# Exploring a minibinder's interface with Cupin

The starting design is a 74-residue minibinder that rests two helices against its target, Cupin.

Target sequence: MKIKVLNPFQDGNPLWLGLDRPEEQMVRKVFQTITPDTVGSEHMMAGLTIFEPGEASSVHNHPGSEEFDFVIKGSGEVICDGERQSFKQNDFMFIPDGVPHQHVNTGDEPLWLIWLYTPQGQLPKD

Starting design: DEEKKFEILPKIMILGLDIAQEVAKKEKDKEAGEEIIEKYKEVAKKAKSEKMTVEDLKEILKEAEEKLKELKAQ

Folding the sequences together gives this model.
Amino acid sequence: MKIKVLNPFQDGNPLWLGLDRPEEQMVRKVFQTITPDTVGSEHMMAGLTIFEPGEASSVHNHPGSEEFDFVIKGSGEVICDGERQSFKQNDFMFIPDGVPHQHVNTGDEPLWLIWLYTPQGQLPKD
Amino acid sequence: DEEKKFEILPKIMILGLDIAQEVAKKEKDKEAGEEIIEKYKEVAKKAKSEKMTVEDLKEILKEAEEKLKELKAQ
């Protein structure tokens, strides 16, 4: 197995989460980049999500997995159990196993968020 | 060169997803949006190979910008 260097826009799998239900608000652009299909990963998945101002993820969790996030640019809030924490460029986020959470772009610029969770699983359907 | 391709490609892919969303919404058809996404995935694949030039990518970007503008004007 060889080291692989991937670019999310070149090598990632692009999608809108929620596009299969267009009558509901589509909330973010996703580029799945490190997956079993792209690199043969056995323990993690990772990618880039872009939130335009006002966009948000659904409330979701990753049962059995921990999540790490990194803010490339922009800012926003992460919401858990009704509590909000702000984040900004260069911040790290840790989301414990199974904790329901939601990311929101509360700013006026695009938010570029790298996410990783391990062990690997499936993206939320919305 | 290759560096310039990676400056242009993110813009193309972001616009491609915007176009897909507009098409899916206007046609009330998720598959129409998914076909647009597949079209842009092929652009990204070709950009990785030597088959597509910086000039080709600039033209694709221009076409994507015009397409989104047309969709939003409807």

All structures and outcomes described here are computed, and none has been measured.

On the binder's first helix, F6, L9 and P10 meet the target around F9 and Q10. Binder M13, I14 and L17 cover a largely nonpolar patch including target P14, F31 and I50, while D18 pairs with target K29 and Q21 leans on target W16. From the second helix, I37 and K41 touch target P14, A44 faces target Q10, and K48 forms a salt bridge with target D11.

Each mutant is made from, and compared with, the best design so far, called the incumbent.

## 1. What does A44H+K48S do?

Prediction: The pair is strongly deleterious. In the incumbent, both binder residues lie against target Q10, and K48 also pairs with target D11. The mutant has no reliable bound arrangement. Crowding by histidine and loss of the lysine's charge are both plausible causes.

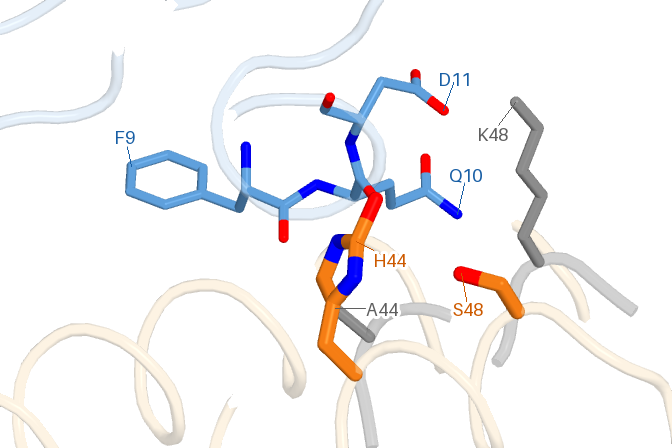
Binder substitutions A44H+K48S near target F9, Q10 and D11, with old side chains gray, new ones orange and target residues blue. These views use one predicted model apiece and draw its polar contacts as dashes; some don't hold up in repeat predictions, and the text doesn't count them.

## 2. How does T53S fare?

Prediction: Its effect is neutral. Neither threonine nor serine in this binder loop keeps contact with the target. Elsewhere, binder K30 comes to touch target L19 without evident benefit, and the starting design stays.

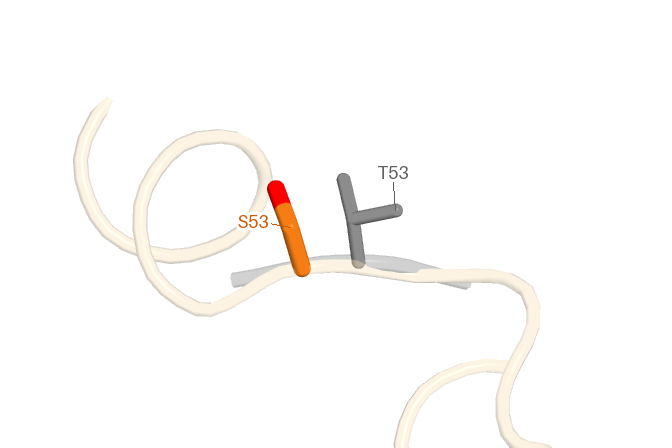
Binder substitution T53S, with no target residue near enough to draw.

## 3. What about A44L+T53S?

Prediction: This mutant is deleterious. It cannot be placed on the target with confidence. Since T53S alone is neutral, suspicion falls on A44L. Alanine fits against target Q10, and the larger leucine may keep the second helix from settling there.

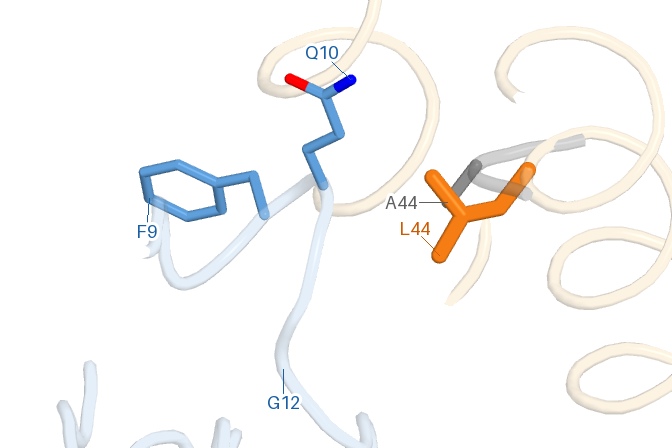
Binder substitution A44L beside target F9, Q10 and G12.

## 4. What follows from Q21R+K45S?

Prediction: The combination is beneficial and becomes the incumbent. Binder R21 keeps the glutamine's contact with target W16, and also touches target V27, hydrogen-bonds to the E24 backbone and forms a salt bridge with E55. Binder I14 gains contact with target F9.

Position 45 has no lasting target contact before or after. Arginine's reach and positive charge are therefore the likelier explanation, although the substitutions are not tested separately.

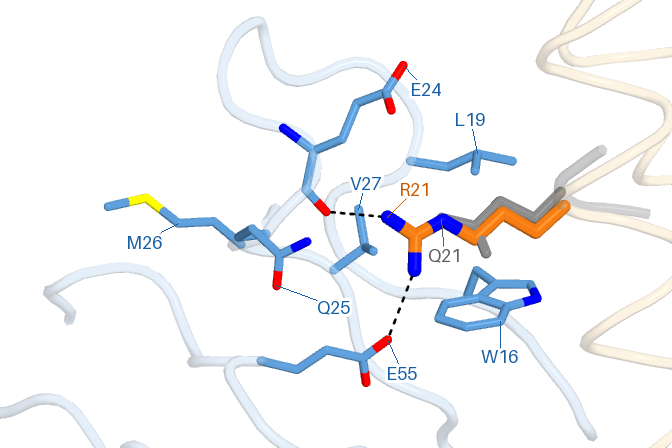
Binder substitution Q21R among target residues including W16, E24, V27 and E55.

## 5. Does D18E make a difference?

Prediction: It is neutral, and is not kept. The longer acid preserves the salt bridge to target K29 and reaches W16, but remains near the like charge of target E52. Meanwhile, binder R21 trades its bonds to target E24 and E55 for backbone hydrogen bonds to target L19 and the target's own R21. Binder L17 loses a backbone hydrogen bond with target W16. These gains and losses may cancel.

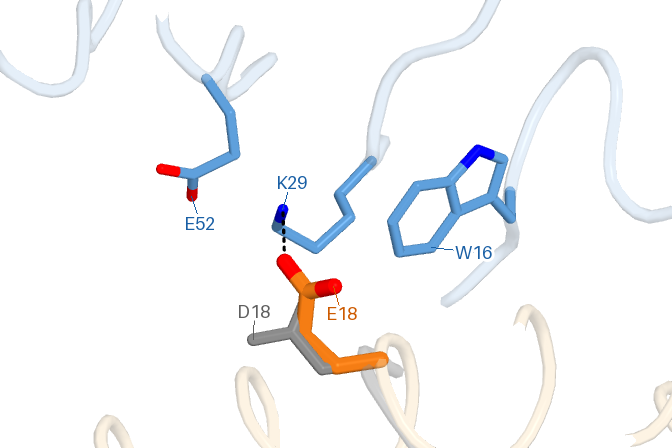
Binder substitution D18E with target W16, K29 and E52.

## 6. What happens with K25L?

Prediction: The outcome is neutral, leaving the incumbent in place. Neither side chain engages the target consistently, so leucine seems to have nothing to bury itself against. Binder R21 gains contact with target L19 and gives up its hydrogen bond to target E24.

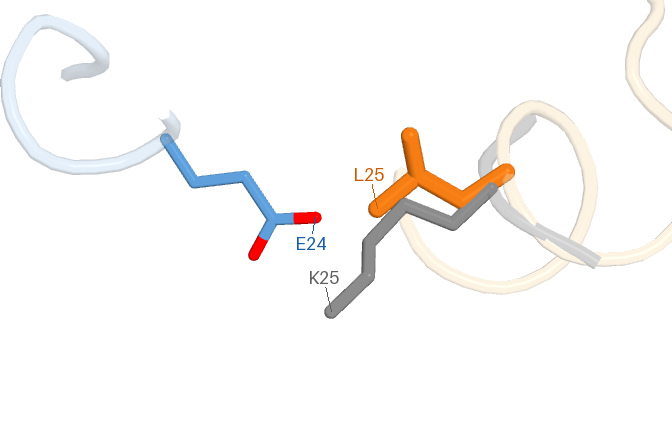
Binder substitution K25L near target E24.

## 7. How does M13I+R21Y+K46E compare?

Prediction: Together they are deleterious. Binder M13 touches target F9, P14 and F31, whereas the shorter, branched isoleucine reaches only F31. Binder Y21 lies against target W16, L19, P22 and V27, but lacks arginine's bonds to E24 and E55. Position 46 stays out of the interface. Either set of losses could account for the decline.

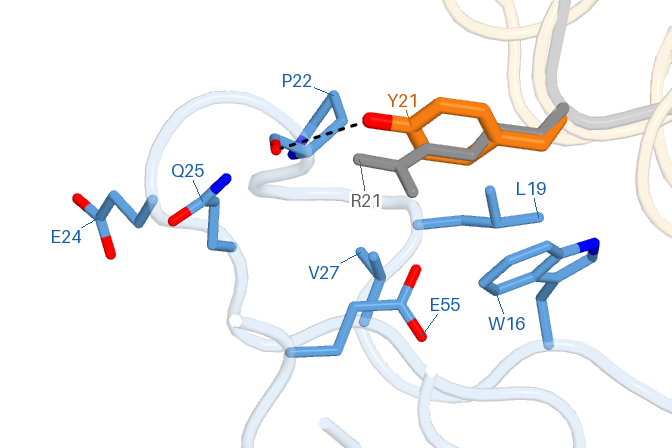
Binder substitution R21Y among target residues including W16, L19, P22 and V27.

## 8. What is the effect of M13E?

Prediction: This substitution is beneficial and is carried forward. Glutamate retains contact with target F9 and F31 but no longer touches P14. Binder R21 picks up target L19 while losing E24, V27 and E55.

The contacts do not explain the gain, since a charge beside nonpolar rings would usually be costly. They do suggest that the salt bridge to target E55 is dispensable.

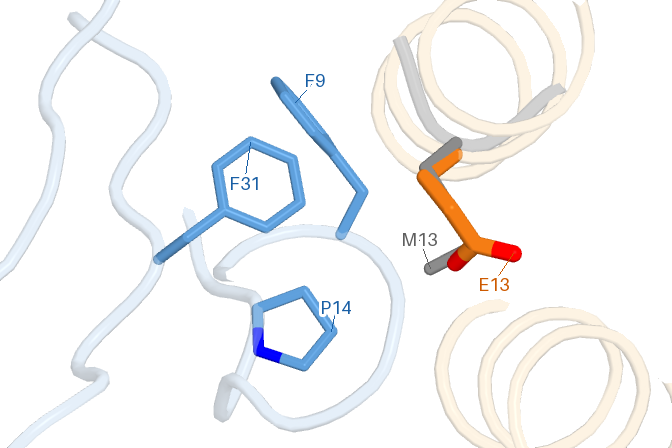
Binder substitution M13E with target F9, P14 and F31.

## 9. Where does L17F+R21Y lead?

Prediction: The result is strongly deleterious. Binder L17 normally nestles among target P14, L15, W16, K29 and F31, with binder R21 against target W16 and L19. No dependable placement emerges for the mutant. Phenylalanine may be too bulky for this central site, but the tyrosine could also be responsible.

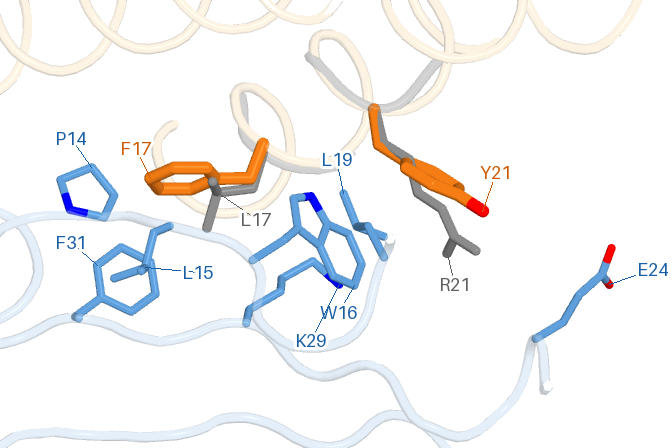
Binder substitutions L17F+R21Y, overlaid on the earlier design's pose, near target P14, W16, L19 and F31.

## 10. What does L17I+D18E bring?

Prediction: These substitutions are highly deleterious. The incumbent's L17 contacts and the bridge from D18 to target K29 cannot be followed in the mutant, whose position is uncertain. D18E alone is neutral in an earlier incumbent, which points toward L17I. Isoleucine matches leucine in size but branches nearer the backbone, so shape probably matters here.

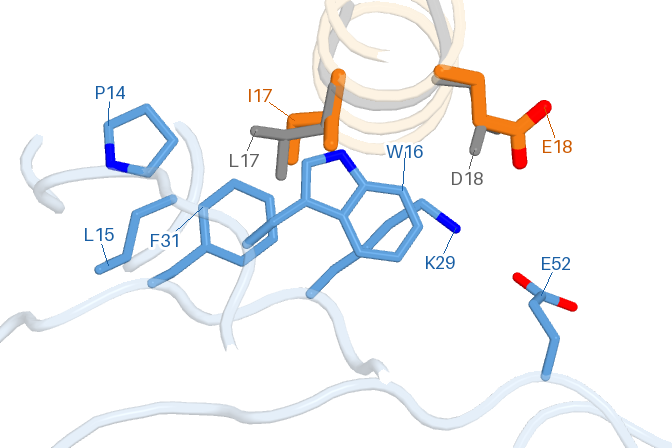
Binder substitutions L17I+D18E, overlaid on the earlier design's pose, near target W16, K29, F31 and E52.

## 11. How does F6M+E13Q+K46E turn out?

Prediction: The trio is beneficial, and all three enter the incumbent. Binder F6 touches only target N7 in the previous incumbent, while flexible methionine reaches Q10 too. Binder Q13 keeps glutamate's contacts with target F9 and F31, and position 46 still makes no persistent contact. A better fit at 6 or removal of charge beside the rings could help, but neither is isolated.

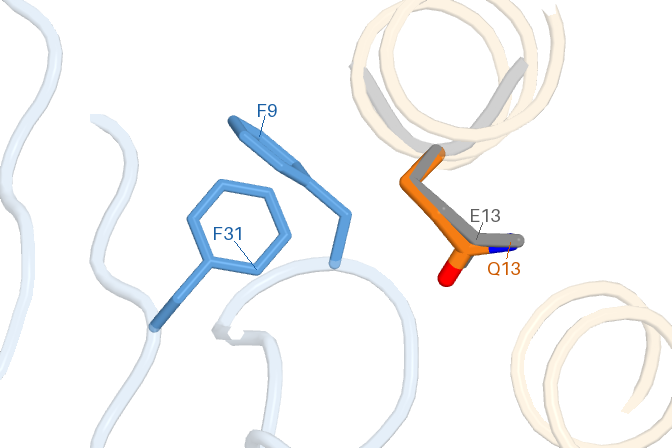
Binder substitution E13Q beside target F9 and F31.

## 12. What comes of Q13V+I14V+A44W?

Prediction: A strongly deleterious effect is expected. In the incumbent, Q13 and I14 together cover target F9, K29, F31 and I50, and A44 meets target Q10. The mutant yields no trustworthy complex. The valines may fall short of their partners while tryptophan overfills the alanine's space, and their effects cannot be separated.

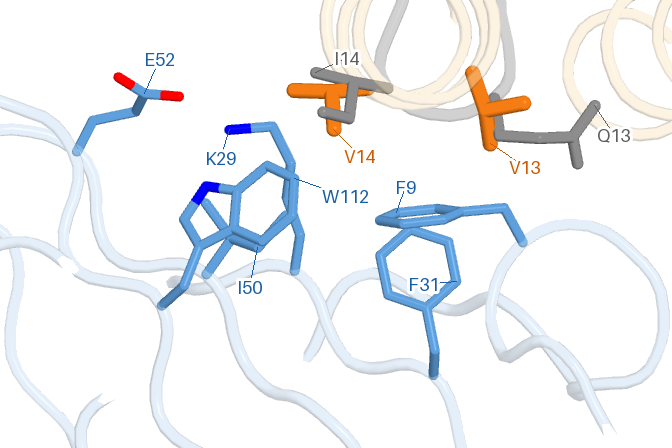
Binder substitutions Q13V+I14V with target residues including F9, K29, F31 and I50.

## 13. What does R21L+K48P change?

Prediction: This pair is severely deleterious. Binder L21 keeps target W16 but loses L19, which binder K30 now touches. Binder P48 still meets target Q10 but cannot form the lysine's salt bridge with D11. Proline may also distort the second helix, so both substitutions are suspects.

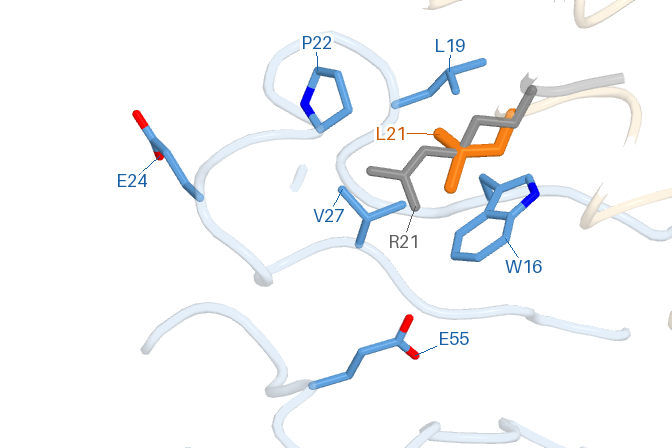
Binder substitution R21L near target residues including W16, L19 and V27.

## 14. How does the design respond to P10A+K41R?

Prediction: The change is strongly deleterious. Alanine touches target F9 as proline does, and arginine preserves the lysine's hydrogen bond to target N13 and contact with P14. Elsewhere, binder L9 loses target F9, and binder R21 exchanges target L19 for P22 and E55. Removing proline might reshape the first helix, but the contacts do not clearly explain so large a decline.

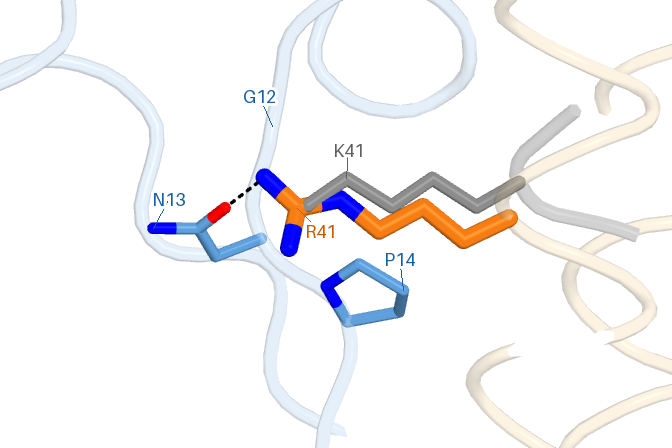
Binder substitution K41R with target G12, N13 and P14.

## 15. What does R21Y do alone?

Prediction: By itself, it is highly deleterious. Tyrosine keeps target W16 and touches P22 and V27 instead of L19. Binder A24 picks up target L19, while binder K30 loses a salt bridge that it makes with target D20 in the incumbent. A rigid, uncharged ring probably suits this acid-rich edge less well than flexible, positive arginine.

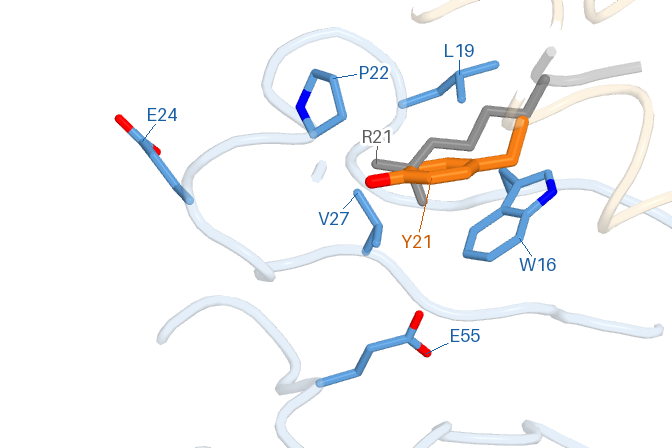
Binder substitution R21Y with target residues including W16, L19, P22 and V27.

## 16. What results from R21V+A44H?

Prediction: This mutant is strongly deleterious. The incumbent's R21 lies on target W16 and L19, and its A44 on target Q10, but the mutant's placement is too uncertain to assign contacts. Valine lacks arginine's reach and charge, and histidine may crowd target Q10. Either or both could matter.

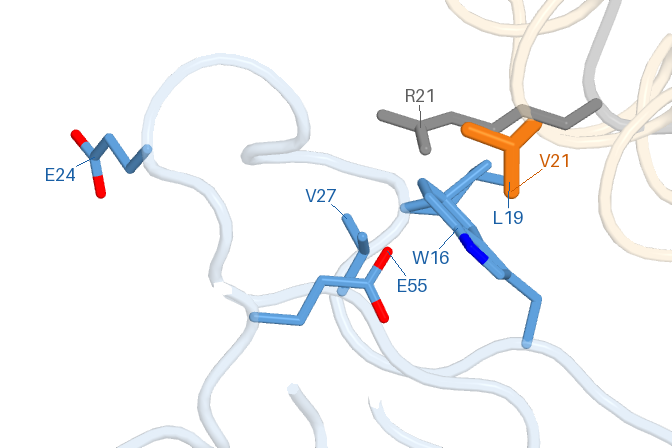
Binder substitution R21V near target W16, L19, E24, V27 and E55.

## Which design comes out best?

The overall best is mutant 11, which differs from the start by F6M+M13Q+Q21R+K45S+K46E. Together these substitutions are predicted to be strongly beneficial, and the interface is modelled with confidence.

Final design: DEEKKMEILPKIQILGLDIAREVAKKEKDKEAGEEIIEKYKEVASEAKSEKMTVEDLKEILKEAEEKLKELKAQ

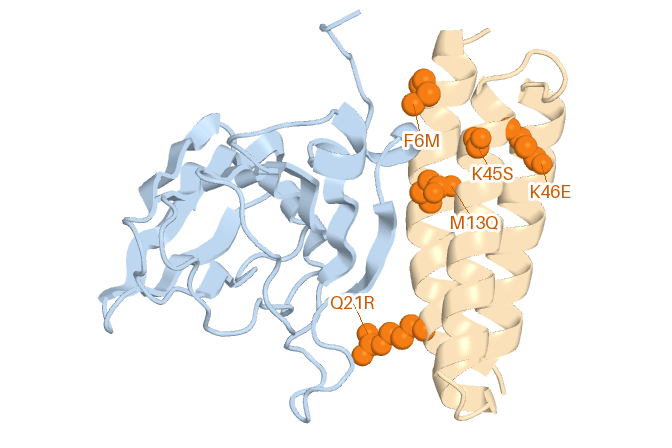
The whole final complex, with the target pale blue, the binder pale orange and side chains that differ from the start as orange spheres.

## What does this target want from a binder?

The predictions favor a nonpolar core on the first helix. Binder L9, P10 and I14 gather around target F9, and L17 sits among target P14, W16 and F31. Leucine looks the safest choice at 17, since mutants carrying isoleucine or phenylalanine there fare far worse, though each has a second substitution. Position 13 accepts a long polar side chain: glutamate improves on methionine, and the best design has glutamine, along with methionine at 6.

Around this core, the favored design uses charged side chains. Binder D18 pairs with target K29, K30 with target D20 and K48 with target D11, while K41 hydrogen-bonds to target N13. Arginine is preferred at binder position 21, against target W16 and L19, even without a salt bridge of its own.

The predictions also favor keeping binder position 44 small, as every mutant that enlarges this alanine loses a reliable fit. They argue directly against tyrosine at 21. On the weaker evidence of combined substitutions, they discourage branched nonpolar residues at 13 or 21, proline at 48, and the pairing P10A+K41R.